# Nanobody variants against a DUF1330 domain-containing protein

Target, a DUF1330 domain-containing protein from the Bacteroidota/Chlorobiota group: MKNYIITQFIFLNEGKEEDFLQYEEAVLPLLKNHNGLLRWRIRPDKENIIHPAGDEQPFEIHIVYFDSKDDFLAYKNDPERLKHTGLAESAVKKIILIESEGTNRNEK

Starting nanobody, numbered sequentially along the chain: QVQLQESGGGLVQAGGSLRLSCAASGNTFSISFMGWYRQAPGKEREFVAGIVNGKPIYADSVKGRFTISRDNAKNTVYLQMNSLKPEDTAVYYCAALLTGNLLLYWGQGTQVTVSS

Backbone model:
């Protein structure tokens, strides 16, 4: 059962979309090595953000499930991810990151 | 927050050696990764070498020529660069990853120039 959930709102510097996508292509496949599952990868259109809490629009929203917090920490420290972090540094303006734990789902 | 201070860059002839140092200060108890990246003019910043949980990792282009080590008591990493090539010319940046962060903290960089 996936118990540790990472939600990210990812905001990019102008004109850096290709650099970020190159980074994602290299690092998202590593999730499977750490019991991670990219459950949702959402690219919102401006017109589909109905109640923004500011003027900024995220480029992408990710929801990733890990079996545990330790698995998330192992993904963060994966040598292959760390080899590509320079691309993210130039492209990413900011990330809003929410860490949460799953509980039992309601049974009906 | 953490601050990173690089030193040891300079000009060297091809085949020569340099040793870079990076000292971390501030909230250093949570550092899980320290390492080196480099950026040549007109190119993207690329990974060189790092230490993750006490284990060194290297980019293929520097394996066998560069050695990274860490003095945990001083929160300092060292990059020994041997058999330097003109292609190693770049600004070298120290980086650290802290618990709770997904992005690296960076130093200001130190210039390494390898002349032929």
């Amino acid at each position: 059962m996936k118990n540790y959930i990472i939600t990210q709102f990812i905001f990019l510097n102008e004109g850096k979309e290709e650099d970020f996508l190159q980074y994602e292509e290299a690092v998202l496949p590593l999730l499977k090595n750490h019991n991670g599952l990219l459950r949702w990868r959402i690219r919102p259109d401006k017109e589909n953000i109905i109640h923004p809490a500011g003027d900024e629009q995220p480029f992408e929203i990710h929801i990733v499930y890990f079996d545990s917090k330790d698995d998330f920490l192992a993904y963060k420290n994966d040598p292959e991810r760390l080899k590509h972090t320079g691309l993210a540094e130039s492209a990413v303006k900011k990330i809003i990151l929410i860490e949460s734990e799953g509980t039992n789902r309601n049974e009906k | 927050q953490v601050q990173l201070q690089e030193s040891g860059g300079g000009l060297v002839q091809a085949g020569g050696s340099l040793r870079l140092s990076c000292a971390a200060s501030g909230n250093t108890f949570s550092i899980s990764f320290m390492g080196w990246y480099r950026q040549a003019p007109g190119k993207e910043r690329e990974f060189v070498a790092g230490i993750v949980n006490g284990k060194p990792i290297y980019a293929d282009s520097v394996k066998g020529r560069f050695t990274i080590s860490r003095d945990n008591a001083k929160n300092t990493v060292y990059l020994q660069m041997n058999s330097l090539k003109p292609e190693d010319t770049a600004v070298y940046y120290c980086a650290a990853l802290l618990t709770g962060n997904l992005l690296l903290y960076w130093g200001q960089g130190t210039q390494v120039t390898v002349s032929s």

All structures here are computed, and every verdict on binding is a prediction drawn from a modelled interface rather than a measurement.

## Variant 1: S32T and L102V

The mutations are S32T in CDR1 and L102V in CDR3. The starting nanobody cannot be placed reliably on the target, so neither old residue has contacts to describe.

Predicted affinity rises, and this variant becomes the current lead. T32 hydrogen-bonds to the target's N77. V102 makes a backbone hydrogen bond to target R81 and rests against target strand residues I95 and L97. Both new side chains are compact and β-branched, which may help the loops settle, but their contributions cannot be separated.

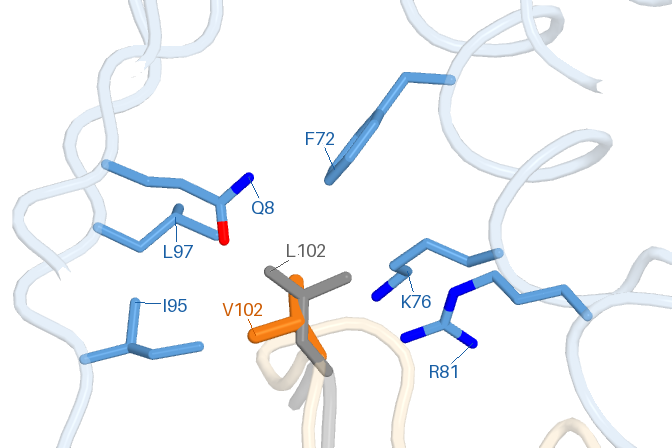
L102V near target F72, K76, R81, I95 and L97, with the old side chain in gray, the new one in orange and target residues in blue. Throughout, dashed lines are the polar contacts of just the one model drawn; the description keeps to bonds found in a majority of the models.

## Variant 2: F33L

In CDR1, F33 lies against L82 on a target helix. The mutation exchanges its ring for a smaller aliphatic side chain.

The result is a much poorer predicted binder, with no dependable docking arrangement. Leucine is still hydrophobic, so the position probably needs the size or flat face of a ring. F33 stays.

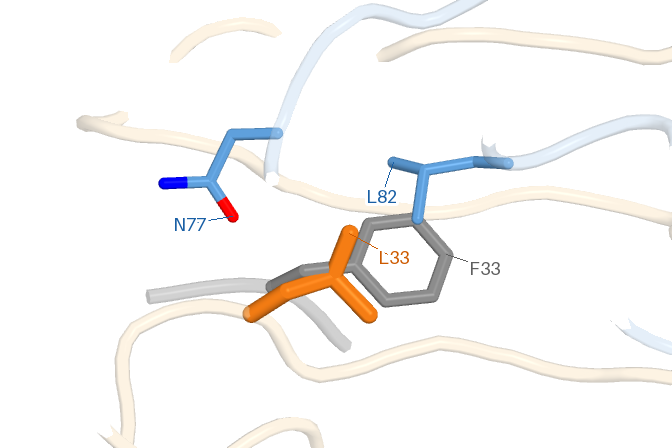
F33L near target N77 and L82.

## Variant 3: V52L and V102I

Each valine gains a carbon. V52 in CDR2 contacts target N77, while V102 touches target I95 and L97 and bonds to R81 through the backbone.

Predicted affinity falls, leaving the current lead in place. L52 reaches target P79 and L82 as well as N77. I102 keeps the R81 bond and the target L97 contact but loses I95. A poorer fit on the strand could be responsible, though so could the extra bulk at 52.

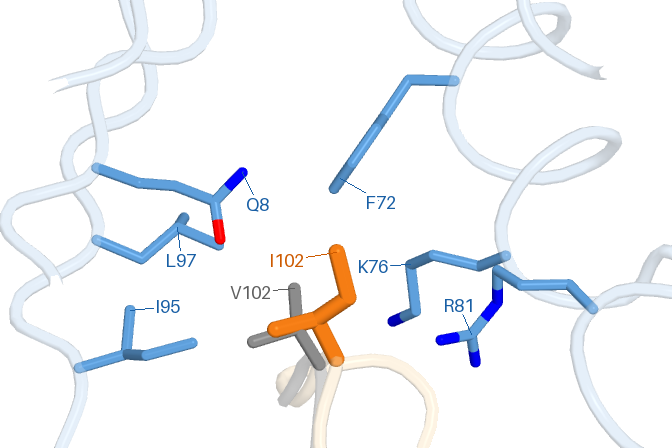
V102I near target F72, K76, R81, I95 and L97.

## Variant 4: T32R, F33R and I57Y

Two arginines enter CDR1 and a tyrosine enters CDR2. The outgoing T32 bonds to target N77, F33 meets target L82, and I57 leans on target P79.

This is a far poorer predicted binder, and the mutations are dropped. Its placement is too uncertain to assign contacts. Losing the ring at 33 may be enough to explain this, and added positive charge could also be unwelcome near target K76 and R81.

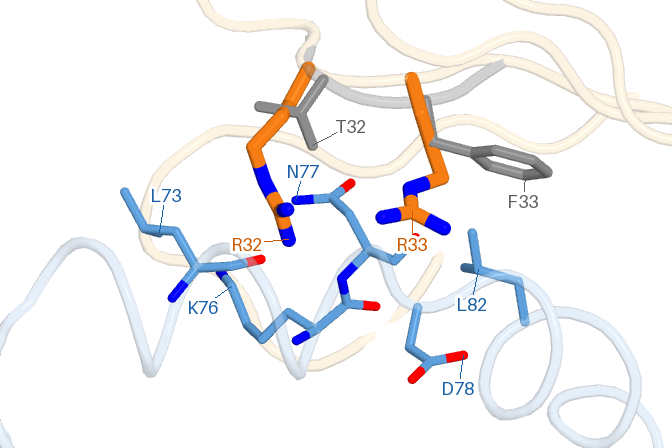
F33R and T32R, laid onto the earlier design's pose, near target L73, K76, N77, D78 and L82.

## Variant 5: N53F

N53 in CDR2 has no persistent contact with the target. The mutation replaces its small polar amide with an aromatic ring.

The variant is a better predicted binder and takes over as the current lead. F53 lies against target N77, so the gain plausibly comes from covering helix surface that asparagine leaves unused.

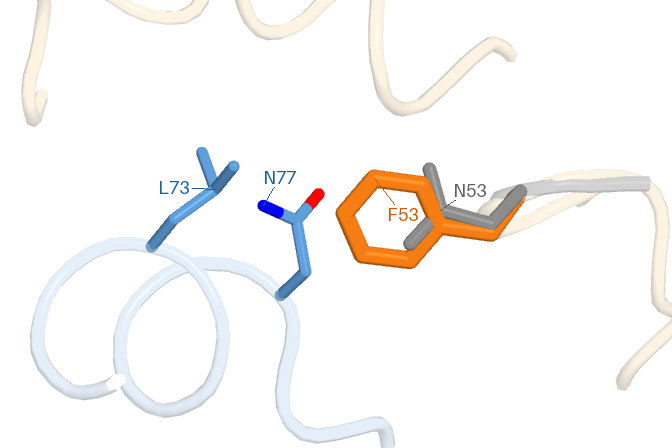
N53F near target L73 and N77.

## Variant 6: N101S

N101 in CDR3 makes a backbone hydrogen bond to target K76. Serine offers a shorter polar side chain.

Predicted affinity is essentially unchanged, and the current lead keeps N101. S101 makes the same bond, as one would expect of an interaction that does not use the asparagine amide.

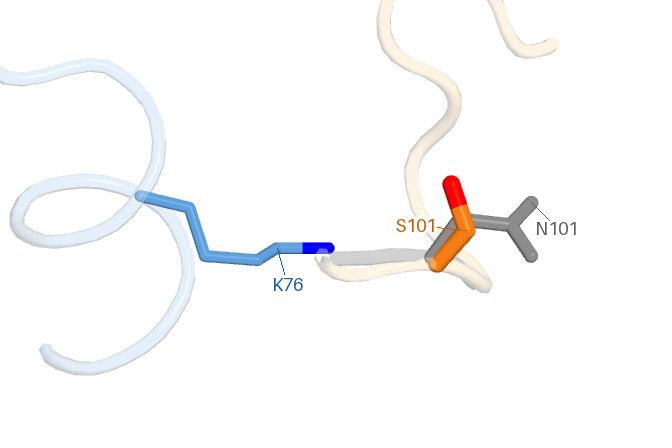
N101S beside target K76.

## Variant 7: I57V and N101Y

I57, which touches target P79, is shortened. N101, with its backbone bond to target K76, becomes a large aromatic.

Predicted affinity falls sharply, and neither mutation is kept. Both positions retain their contacts, but the binder's T99 loses its contact with target L73 and its backbone bond to K76, and V102 also loses touch with K76. Tyrosine may be displacing the neighboring stretch of CDR3, although I57V cannot be ruled out.

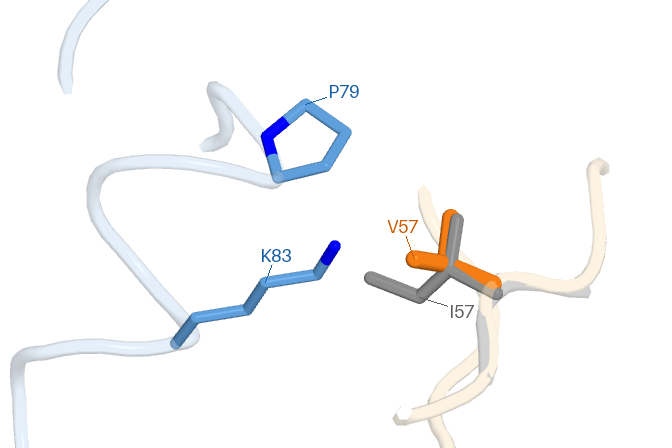
I57V near target P79 and K83.

## Variant 8: F33L and G100Y

F33, the partner of target L82, again becomes leucine. G100 in CDR3, which only grazes target K76, L97 and E99, becomes tyrosine.

The pair gives a much poorer predicted binder with no settled position on the target, so the current lead stands. F33L alone did the same in variant 2, which means little can be concluded about G100Y.

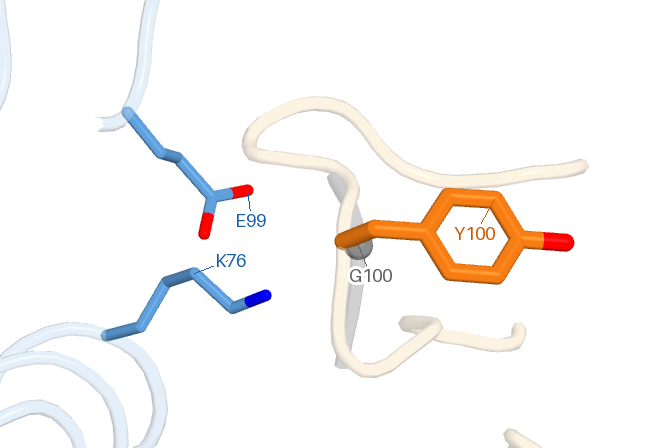
G100Y near target K76 and E99.

## Variant 9: F53Y, L97M and L103I

These are three conservative mutations. F53 contacts target N77. In CDR3, the binder's L97 lies against target K76, and L103 meets target V92 and I95.

Predicted affinity drops steeply, and all three are discarded. The model no longer docks the nanobody reliably. An added hydroxyl, a more flexible chain or a shifted branch point could each disturb a close fit, but none is isolated here.

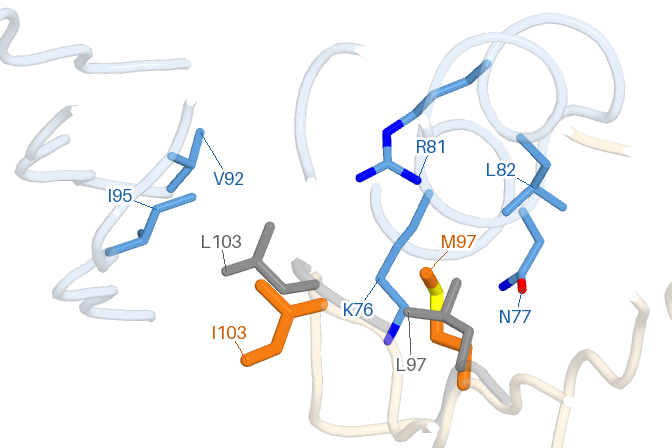
L97M and L103I near target K76, N77, R81, L82, V92 and I95.

## Variant 10: T32L and L97F

T32L removes the hydroxyl from the residue that bonds to target N77. L97F enlarges the binder residue lying against target K76.

A far poorer predicted binder results, again without a trustworthy placement, and the current lead is retained. Leucine's side chain cannot hydrogen-bond, and phenylalanine may crowd the helix. Either could account for the loss.

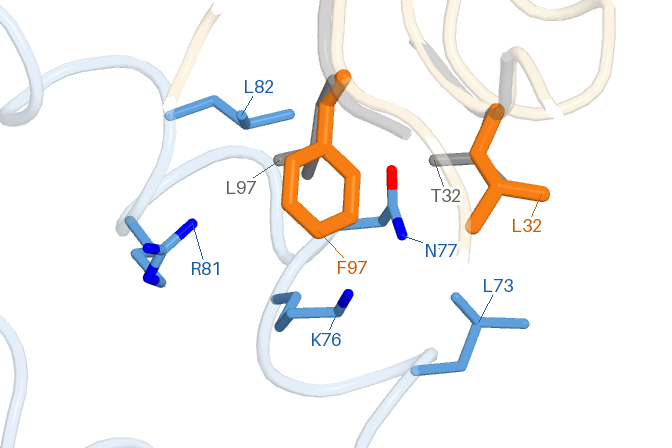
L97F and T32L, laid onto the earlier design's pose, near target L73, K76, N77, R81 and L82.

## Variant 11: F33Y, T99E and N101S

F33 contacts target L82. In CDR3, T99 touches target L73, and both T99 and N101 make backbone bonds to target K76.

Predicted affinity rises, and all three mutations pass into the current lead. Y33 keeps a ring against L82, and the binder's E99 and S101 preserve the K76 bonds. Position 99 loses its L73 contact, and the binder's L98 loses a backbone bond to K76.

These contacts do not explain the gain. N101S was neutral alone, which points toward F33Y, T99E or the combination. Glutamate might suit the nearby target lysines K69 and K76, but no salt bridge to them appears.

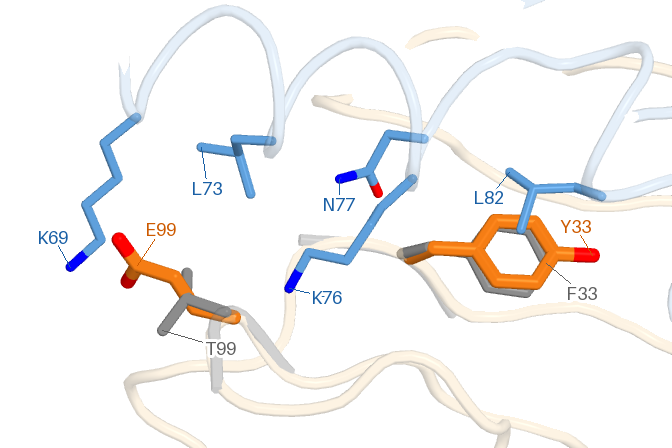
T99E and F33Y near target K69, L73, K76, N77 and L82.

## Variant 12: K55R

K55 in CDR2 makes no lasting contact with the target. Arginine preserves its positive charge.

Predicted affinity holds level, and K55 remains. R55 finds no steady partner either, consistent with a position outside the interface.

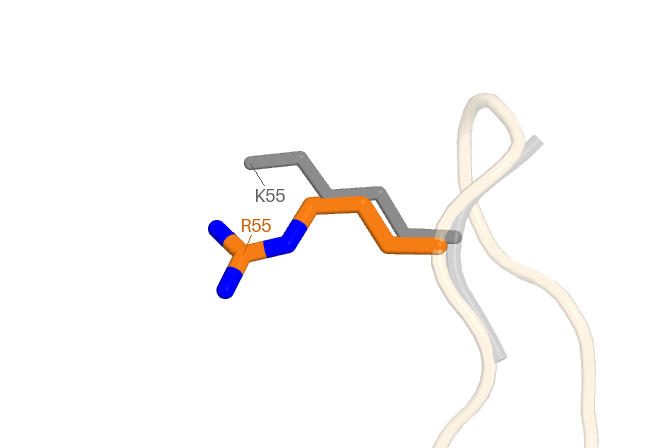
K55R, with no target residue close enough to be drawn.

## Variant 13: F53Y, I57P and L104V

In the current lead, F53 contacts target L73 as well as N77. I57 rests on target P79, and L104 in CDR3 meets target T85.

The variant is a much poorer predicted binder and is set aside. No reliable arrangement emerges. Proline could distort the CDR2 backbone, and valine may fall short of T85. F53Y now features in two large losses, but it has company in both, so the hydroxyl is only a suspect.

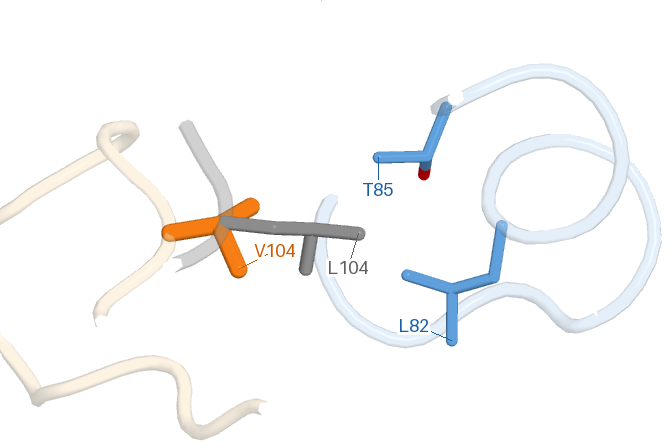
L104V near target L82 and T85.

## Variant 14: V52I

V52 now touches target N77 and L82. Isoleucine extends it by one carbon.

Predicted affinity falls a long way, so valine stays. I52 keeps both contacts and adds target P79, while the binder's framework residue E44 loses contact with target L87. The extra bulk may tilt the nanobody and loosen a distant edge of the interface. L52 also reached P79 in a variant with lower predicted affinity, so more contacts here need not mean a better fit.

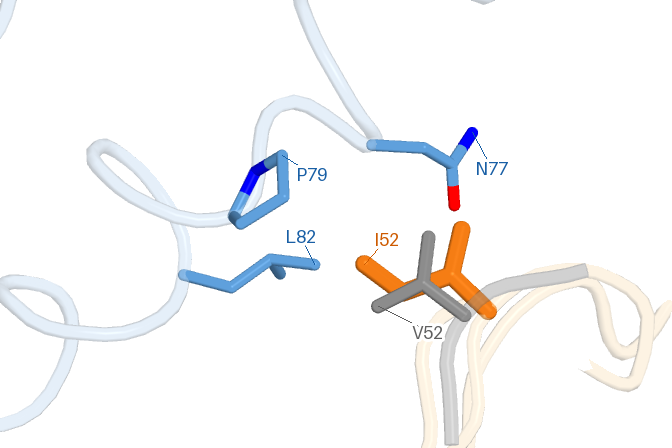
V52I near target N77, P79 and L82.

## Variant 15: Y58F and L97Y

Y58 in CDR2, which only brushes target K83, loses its hydroxyl. The binder's L97, against target K76, becomes tyrosine.

This makes a far poorer predicted binder, and the current lead is unchanged. F58 still skims K83. Y97 keeps K76, adds target L82 and hydrogen-bonds to target R81, while the binder's L98 regains its backbone bond to K76. However, T32 loses its bond to target N77, and V52 loses both N77 and L82. The larger residue at 97 probably pushes CDR1 and CDR2 away from their partners, though Y58F may contribute.

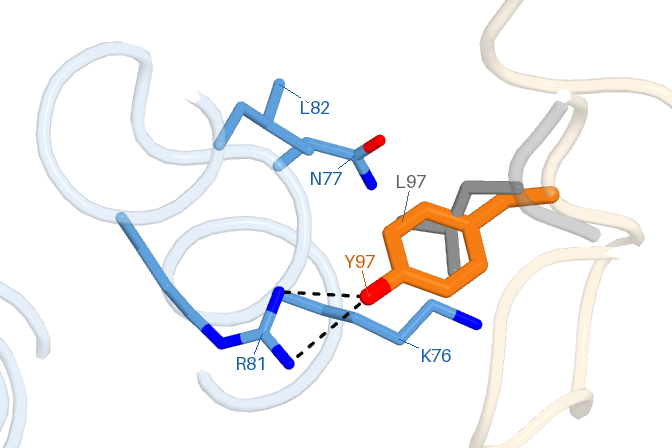
L97Y near target K76, N77, R81 and L82.

## Variant 16: G100S

G100 makes only glancing contact with target K76, L97 and E99. Serine adds a small polar side chain.

Predicted affinity stays about the same, and glycine is retained. S100 lightly touches target K76 and L97, and the binder's E99 gains contact with target L73. The loop appears to have room for serine without benefiting from it.

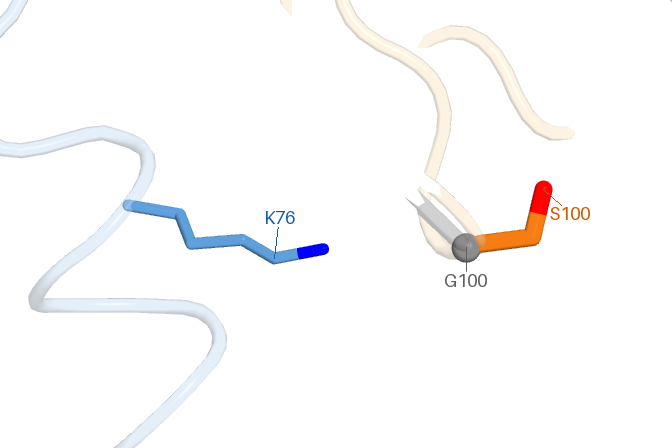
G100S beside target K76.

## The final design

The best design overall is variant 11, carrying S32T, F33Y, N53F, T99E, N101S and L102V. It is a far better predicted binder than the starting nanobody, with a moderately confident modelled interface.

Final sequence: QVQLQESGGGLVQAGGSLRLSCAASGNTFSITYMGWYRQAPGKEREFVAGIVFGKPIYADSVKGRFTISRDNAKNTVYLQMNSLKPEDTAVYYCAALLEGSVLLYWGQGTQVTVSS

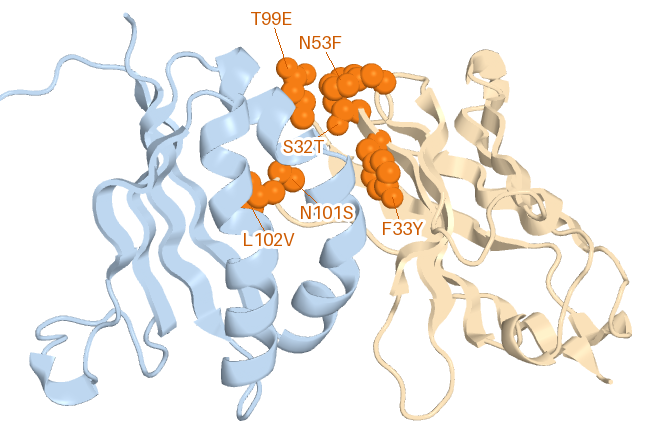
The final complex, with the target in pale blue, the binder in pale orange and side chains that differ from the start as orange spheres.

## What this target wants from a binder

The predictions favor a close fit along the target's helical surface from F72 to E89, extending to V92, I95 and L97. In CDR1 and CDR2, they favor a ring at 33 against target L82, phenylalanine at 53 against L73 and N77, and a compact valine at 52. These positions have single-mutation evidence. The binder's T32 adds a hydrogen bond to target N77, and I57 covers P79.

In CDR3, the favored pattern is backbone bonding from 99 and 101 to target K76 and from 102 to R81, with a small polar side chain at 101. Aliphatic residues supply the packing: the binder's L97 against target K76, V102 against F72, K76, I95 and L97, L103 against V92 and I95, and L104 against T85.

The framework also takes part, although these contacts were never varied. Its Y37 bonds to the backbone of target L82, F47 meets K83, R45 forms a salt bridge with E89, and W106 lies against E89. The binder's E44 touches target L87 but sits near the like-charged D19.

The predictions argue most clearly against leucine at 33 and isoleucine at 52. Large residues at 32, 97 or 101 and tyrosine at 53 also look unfavorable, but only on evidence from combined mutations. Arginine at 55 and serine at 100 are tolerated without predicted gain. Overall, the predictions favor filling unused space, as F53 seems to do, over enlarging residues that already fit.